The target was molybdenum cofactor guanylyltransferase from Ignisphaera aggregans, and the binder was an 87-residue helical miniprotein.

Target sequence: MVVVVILAGGMSTRFLAGDKLLYPIKGKPMIKYVIDSISRCKHITKVVAISSQSNINSVNEYVETLQDPFQIGPLGAVYIALKTFSEALIIGGDMPYIDCTCLDIILEHCKNSRNIFACMPQYDDYLEPLLSLYRRSMLDAIEYGIANGILSLQKLIKVLKIPIKTISIYNLHILKKCLTNVNSIDDIRYCDLHQILT

Starting binder sequence: MSKDKLSKKELIRKTKVLINAMERVKDEKQFEQIFNIVLESKSQRKQIVKFVRENKDLVKKLIKEQKAPSVTVDNLLKVLEKLAKKS

Predicted complex (target, then binder):
């Protein structure tokens, strides 16, 4: 049983039509597709979002939303999630193809791994911070990162040799699909044409 | 071991986090949110205030290391004292 945390506080610098996560796809905001997909999953006790001050009221209309007061990217959001819930599965609000199969794969892979601080998808040498399980044991390392200007979760894990478990996504098409982001108006038009979000 | 008692290493680390936050975040309410989540309990909040008050020379060095030109030891202490009193 796990809390799922949706990261909703990212900058939308490539998305010129306002807040990407609230932009409608077939009349429904992108983040609502994510919420609906994961709300059906059998291993989830709670779904919350973490957002910035600028969009918290709007996101809170769709899901219980916490503010990330640090505003330092995913590192700060993971810190907030772990201070609040002690363990959290972290996903992006811009991942509308996410489904319960992906969550189940990650959770099954991570079970019985009590000595790890995080469980993460990996592609070659890249550690994916999203679709990842984080545990409270990460908190001191995250504070170290903030205190020393190491604001990338991947760099922090490597520098401190944090014990993690990984699952390679190289040959796992379902995880690649779930990790697919929607970042622009053109990406949204593609989603509408294929009608793959319902 | 009590999770309310902070080691010297933890106090230094959390002080650096608070210095960084004060330099980056200009909104008083937003900084208060950071303070309250970093320092979980009334005891920890009192400990960080005591640490800064008693180690001003070290904290001045930490401010320089954090490249926080808007932060002074006296202003940091004043803000932390105010916030710890509210909890």
């Amino acid at each position: 049983m796990v809390v799922v945390v949706i990261l909703a506080g990212g900058m939308s610098t490539r998305f010129l039509a306002g807040d990407k996560l609230l932009y409608p796809i077939k009349g429904k905001p992108m983040i609502k597709y994510v919420i609906d997909s994961i709300s059906r999953c059998k291993h989830i006790t709670k779904v919350v979002a973490i957002s910035s001050q600028s969009n918290i009221n709007s996101v809170n209309e769709y899901v219980e939303t916490l503010q990330d007061p640090f505003q330092i990217g995913p590192l700060g959001a993971v810190y907030i999630a772990l201070k609040t819930f002690s363990e959290a599965l972290i996903i992006g609000g811009d991942m509308p193809y996410i489904d319960c199969t992906c969550l189940d794969i990650i959770l099954e892979h991570c079970k019985n791994s009590r000595n790890i601080f995080a469980c993460m998808p990996q592609y070659d040498d890249y550690l994916e911070p999203l679709l990842s399980l984080y545990r409270r044991s990460m908190l001191d390392a995250i504070e170290y990162g903030i205190a020393n200007g190491i604001l990338s979760l991947q760099k922090l894990i490597k520098v401190l040799k944090i014990p993690i478990k990984t699952i390679s996504i190289y040959n796992l098409h379902i995880l690649k699909k779930c990790l697919t982001n929607v970042n622009s108006i053109d990406d949204i038009r593609y989603c509408d044409l294929h009608q793959i979000l319902t | 071991m009590s999770k309310d008692k902070l080691s010297k290493k933890e106090l230094i680390r959390k002080t650096k986090v608070l210095i960084n936050a004060m330099e980056r975040v200009k909104d008083e309410k937003q900084f208060e949110q950071i303070f309250n989540i970093v320092l979980e309990s009334k005891s920890q909040r009192k400990q960080i205030v005591k640490f800064v008050r008693e180690n001003k020379d070290l904290v001045k060095k930490l401010i320089k290391e954090q490249k926080a030109p808007s932060v002074t030891v006296d202003n940091l202490l004043k803000v932390l004292e105010k916030l710890a009193k509210k909890s």

The target's site combined a strand and loop stretch (Q67, P69, F70, Q71, I72) with helical residues, including nonpolar Y79, I80, I146 and A147 and charged K83, R136, D140 and E143. The binder faced it mainly with its first two helices. All structures were predicted, and every outcome was computed from their interfaces rather than measured.

Trial 1 mutated the binder from R to Q at position 13 and E to Y at position 40. R13 had formed salt bridges with target D140 and E143, and E40 with target K83 and R136. The modelled interaction got much weaker, with no reliable placement of the binder. Lost charge pairing was a plausible cause, though either mutation could have been responsible.

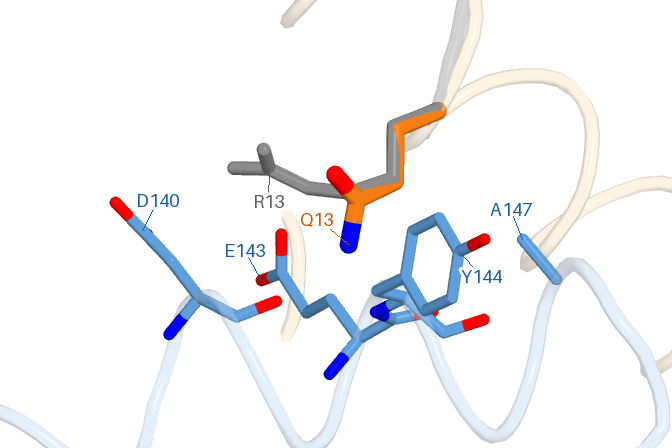
R to Q at position 13, overlaid on the earlier pose near target D140, E143 and Y144, with the old side chain gray, the new one orange and target residues blue. Here and below, any dashes link polar atoms that lie close in one sampled model; a bond that most other predictions lack is treated as absent in the text.

Trial 2 changed K to L at position 16, which lay against target A147, and I to F at position 34, which rested on target P69 and F70. Predicted binding was essentially unchanged. L16 kept its contact and F34 additionally reached target Y79, but binder I37 left target I80, so gains and losses may have cancelled.

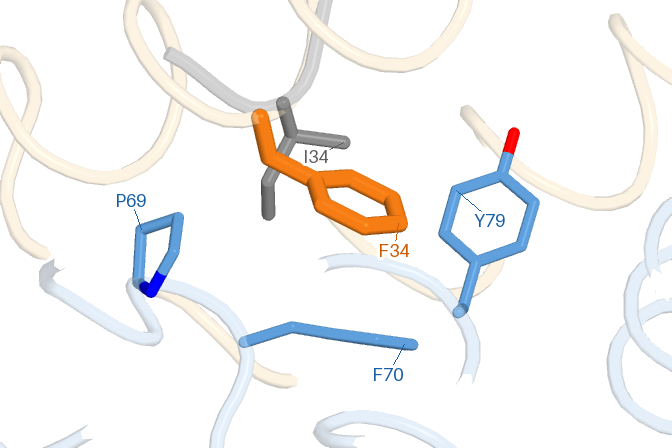
I to F at position 34, with target P69, F70 and Y79.

Trial 3 introduced I to R at position 34 and V to R at position 38, replacing side chains that met target P69, F70 and Y79. This was predicted to diminish binding sharply, and no dependable complex emerged. Burying long, charged side chains against these rings was probably costly.

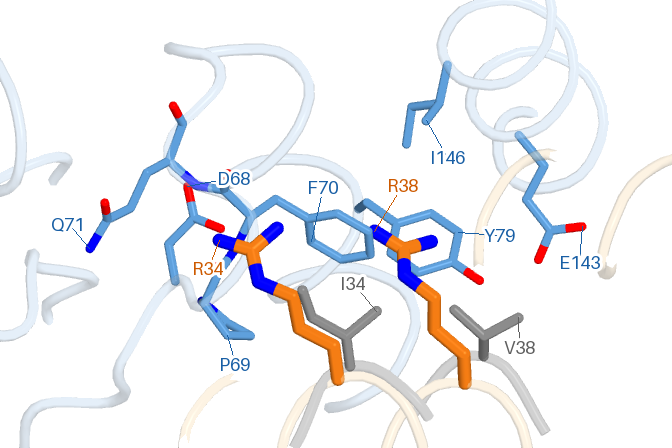
I to R at position 34 and V to R at position 38, overlaid on the earlier pose near target P69, F70 and Y79.

Trial 4 made I to T at position 37 and A to L at position 84. I37 had touched target F70, I80 and K83, while A84, in the fifth helix, had no lasting target contact. The modelled interaction got stronger, and this became the running best. T37 sat against target Y79 and K83, keeping its backbone hydrogen bond to K83, and binder N20 gained contact with target I146. The smaller threonine may have let the helices settle closer, although L84, still off the interface, could have contributed through the fold.

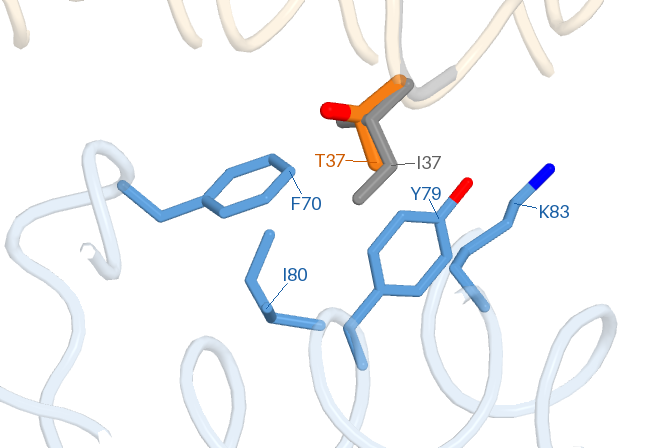
I to T at position 37, with target F70, Y79, I80 and K83.

Trial 5 changed N to L at position 20, beside target I146, and E to L at position 40, the partner of target K83 and R136. Predicted binding fell steeply. L20 only grazed I146, and L40 lay against K83 but could not form salt bridges. Leaving those basic residues without an acidic partner likely hurt, though position 20 may have shared the blame.

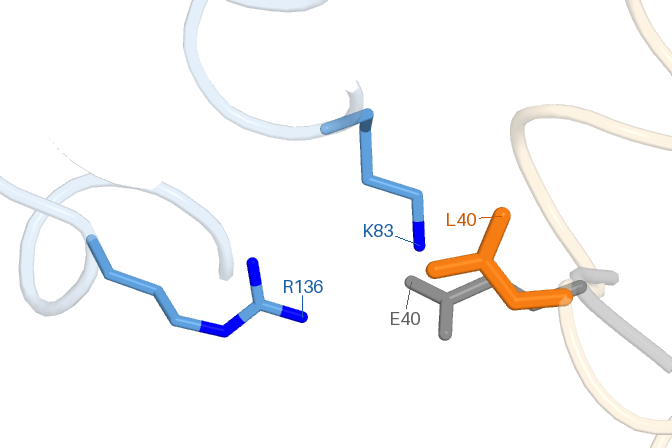
E to L at position 40, with target K83 and R136.

Trial 6 combined M to P at position 1, away from the interface, with R to Q at position 13, which paired with target D140 and E143. The modelled interaction held about level. Q13 hydrogen-bonded to both acids and touched target Y144, apparently compensating for the missing charge. That made the mutation at position 40 the likelier problem in trial 1.

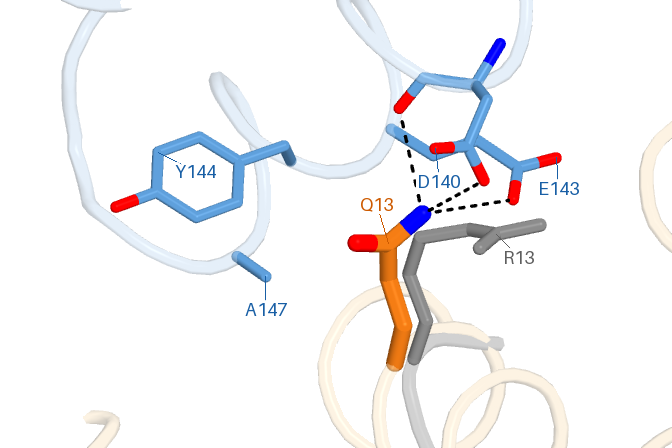
R to Q at position 13, with target D140, E143 and Y144.

Trial 7 made K to R at position 14 and I to R at position 34. K14 had formed a salt bridge with target E143, close to the like charge of target K83, and I34 had covered target P69 and F70. The pair was predicted to diminish binding greatly, leaving the binder's position uncertain. Since position 14 kept its charge, suspicion fell mainly on R34.

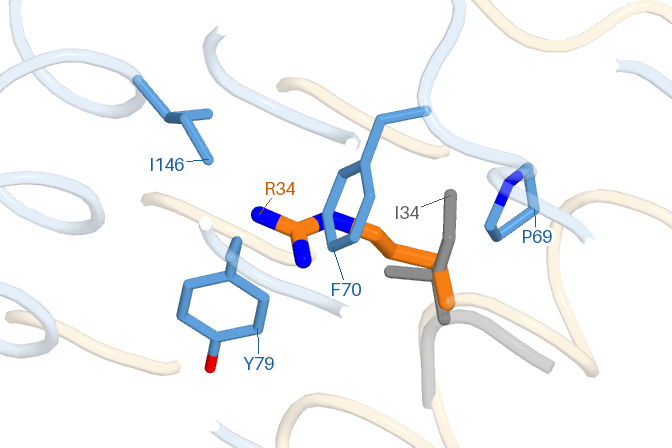
I to R at position 34, overlaid on the earlier pose near target P69, F70 and Y79.

Trial 8 paired K to R at position 16, next to target A147, with I to R at position 34, over target P69 and F70. The modelled interaction became far weaker, without a trustworthy pose. With another conservative companion mutation, the result again suggested that charge was poorly tolerated at position 34.

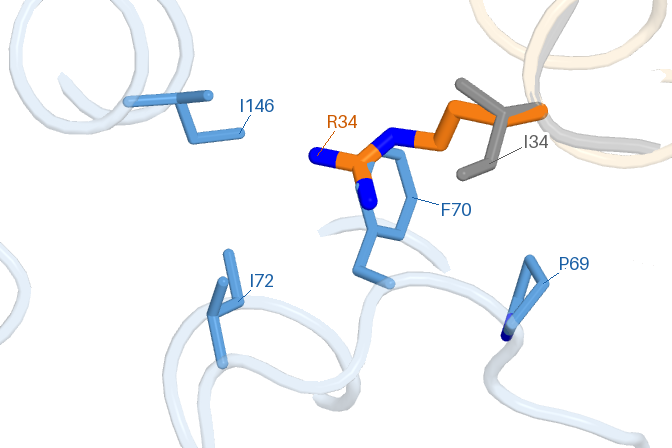
I to R at position 34, overlaid on the earlier pose near target P69, F70 and I72.

Trial 9 reversed charges with R to D at position 24 and E to K at position 40. R24 had leaned on target Q71 and I72, and E40 had paired with target K83 and R136. Computed binding dropped heavily, and no convincing arrangement was found. K40 would have faced positive charges, and the short D24 probably could not replace arginine's reach.

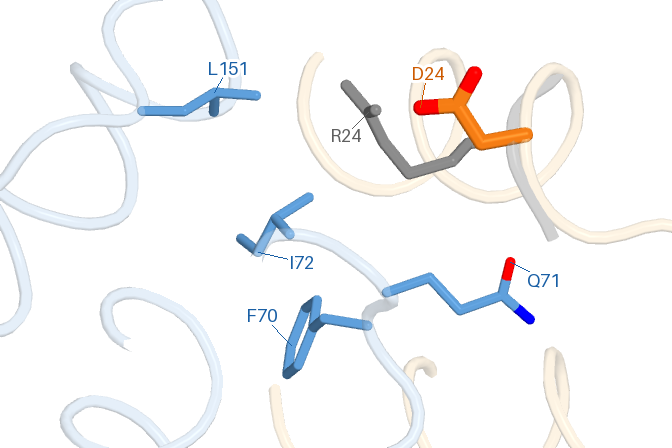
R to D at position 24, overlaid on the earlier pose near target Q71 and I72.

Trial 10 changed I to M at position 34, on target P69 and F70, and V to I at position 38, on target F70 and Y79. These mutations were predicted to diminish binding substantially. M34 kept its contacts, but I38 lost Y79, and binder N20 and R24 lost their packing against the target. Shape seemed to matter here as well as hydrophobicity, with small differences perhaps displacing the first helix.

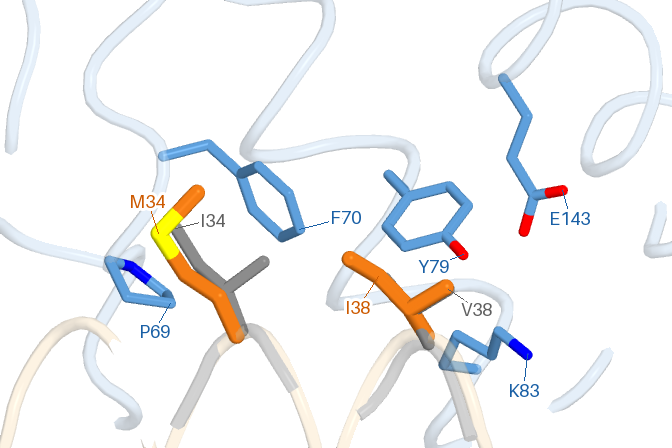
I to M at position 34 and V to I at position 38, with target P69, F70 and Y79.

Trial 11 introduced V to R at position 17 and Q to K at position 33. V17 had touched target E143 and I146, while Q33 had hydrogen-bonded to the target Q67 backbone and rested on P69. The modelled interaction weakened greatly, and the binder could not be placed with confidence. Arginine may have been too large for valine's space, or lysine a poor substitute for the amide.

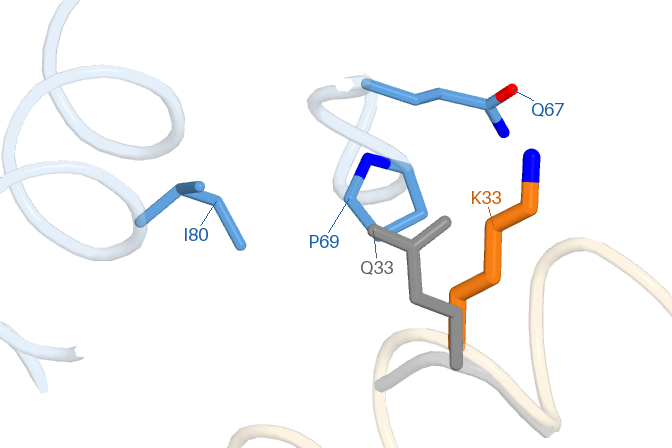
Q to K at position 33, overlaid on the earlier pose near target Q67, P69 and I80.

Trial 12 made I to R at position 34, over target P69 and F70, and T to V at position 37, against target Y79 and K83. Binding was predicted to be much weaker. R34 hydrogen-bonded to the backbone of P69 and F70, and V37 touched target P69, Y79 and I80, but binder V17, N20 and R24 each lost earlier packing. The new hydrogen bonds apparently did not repay the cost of accommodating arginine.

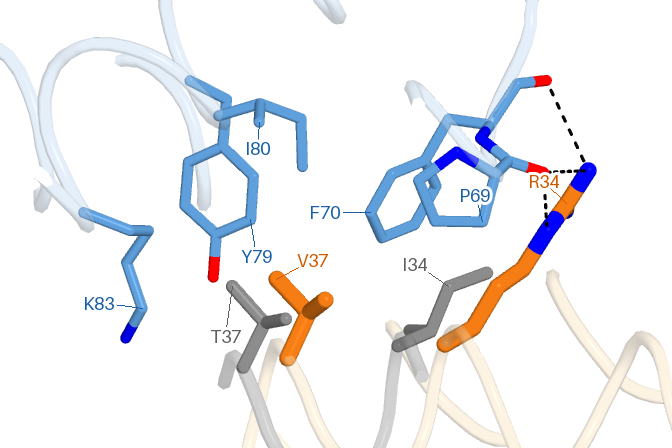
I to R at position 34 and T to V at position 37, with target P69, F70, Y79 and I80.

Trial 13 changed N to A at position 20, which touched target I146, and A to M at position 21, which had no persistent target contact. The mutations were predicted to boost binding, and the variant took over as the running best. A20 retained I146, while M21 reached both target F70 and I146. Methionine plausibly filled a hydrophobic gap, with alanine making room and favoring the helix, but neither was tested alone.

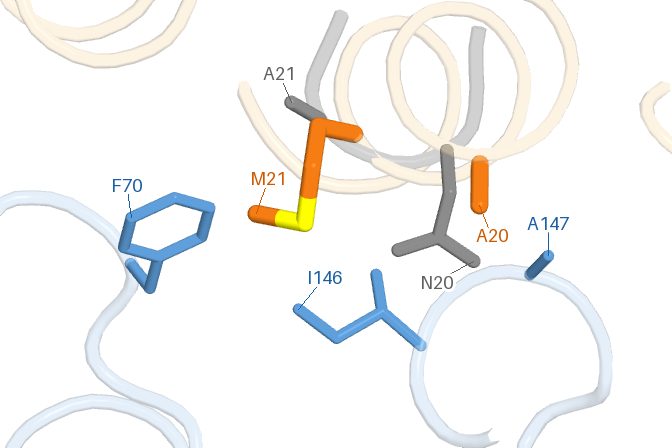
N to A at position 20 and A to M at position 21, with target F70, I146 and A147.

Trial 14 made K to G at position 26, in a loop off the interface, and Q to R at position 30, which touched target P69 and hydrogen-bonded to its backbone. The modelled interaction stayed much the same. R30 bonded to the backbone of target P69 and F70 and traded its packing on P69 for Q71, suggesting that either polar donor could serve.

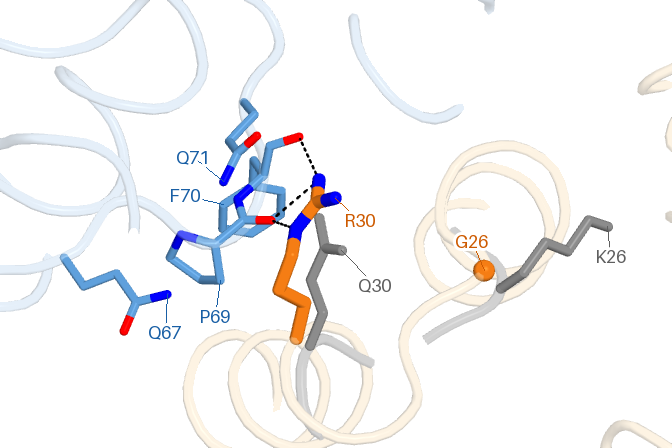
Q to R at position 30, with target P69, F70 and Q71.

Trial 15 changed K to D at position 14 and V to L at position 17, where the lysine had formed a salt bridge with target E143 and the valine had rested against it. Predicted binding diminished sharply. L17 added contacts with target I146 and A147, but D14 put a negative charge beside E143, and binder A20 lost I146. Repulsion, possibly with crowding from leucine, seemed to outweigh the added packing.

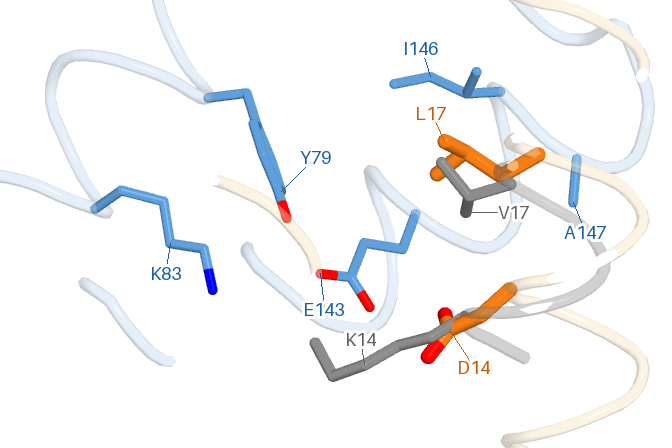
K to D at position 14 and V to L at position 17, with target K83, E143, I146 and A147.

Trial 16 combined I to Y at position 34, on target P69 and F70, with E to L at position 40, paired with target K83 and R136. The modelled interaction got far weaker, and no credible pose remained. Phenylalanine had been tolerated at position 34 earlier, so the missing acid was the stronger suspect, though tyrosine's hydroxyl may also have mattered.

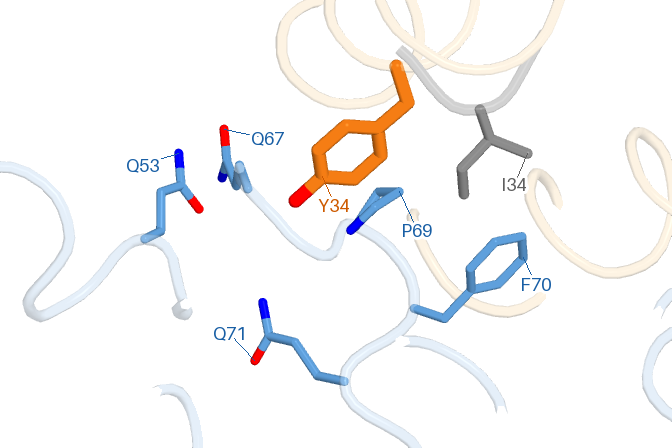
I to Y at position 34, overlaid on the earlier pose near target P69, F70 and Q71.

The best design overall came from trial 13 and was predicted to bind far more strongly than the start. It carried N to A at position 20, A to M at position 21, I to T at position 37 and A to L at position 84.

Final binder sequence: MSKDKLSKKELIRKTKVLIAMMERVKDEKQFEQIFNTVLESKSQRKQIVKFVRENKDLVKKLIKEQKAPSVTVDNLLKVLEKLLKKS

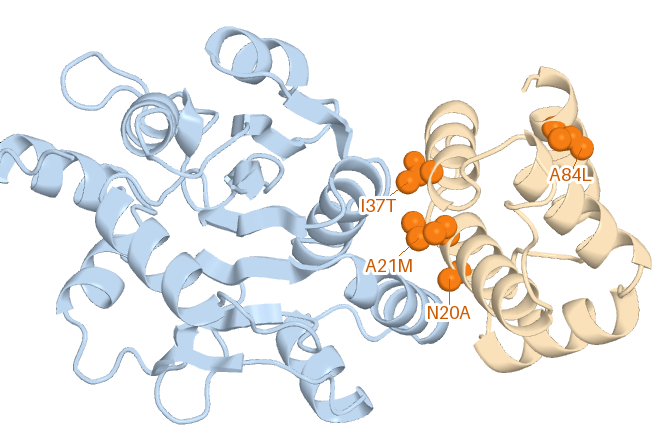
The final complex, with the target pale blue, the binder pale orange and the side chains that differ from the start as orange spheres.

For this target, the predictions favored a closely fitted nonpolar center on P69, F70, Y79 and I146. On the binder, that meant I or F at position 34, valines at 17 and 38, a small A20 beside a longer M21, and a compact threonine at 37. Around this center they favored an acid at 40 facing target K83 and R136, lysine at 14 facing target E143, R or Q at 13 for target D140 and E143, and hydrogen-bonding side chains at 30 and 33 along the target's Q67 to F70 stretch. Although mutations always came in pairs, the predictions consistently disfavored arginine at 34 and removal of E40. Single trials also argued against acids at 14 or 24 and extra bulk at 17 or 38.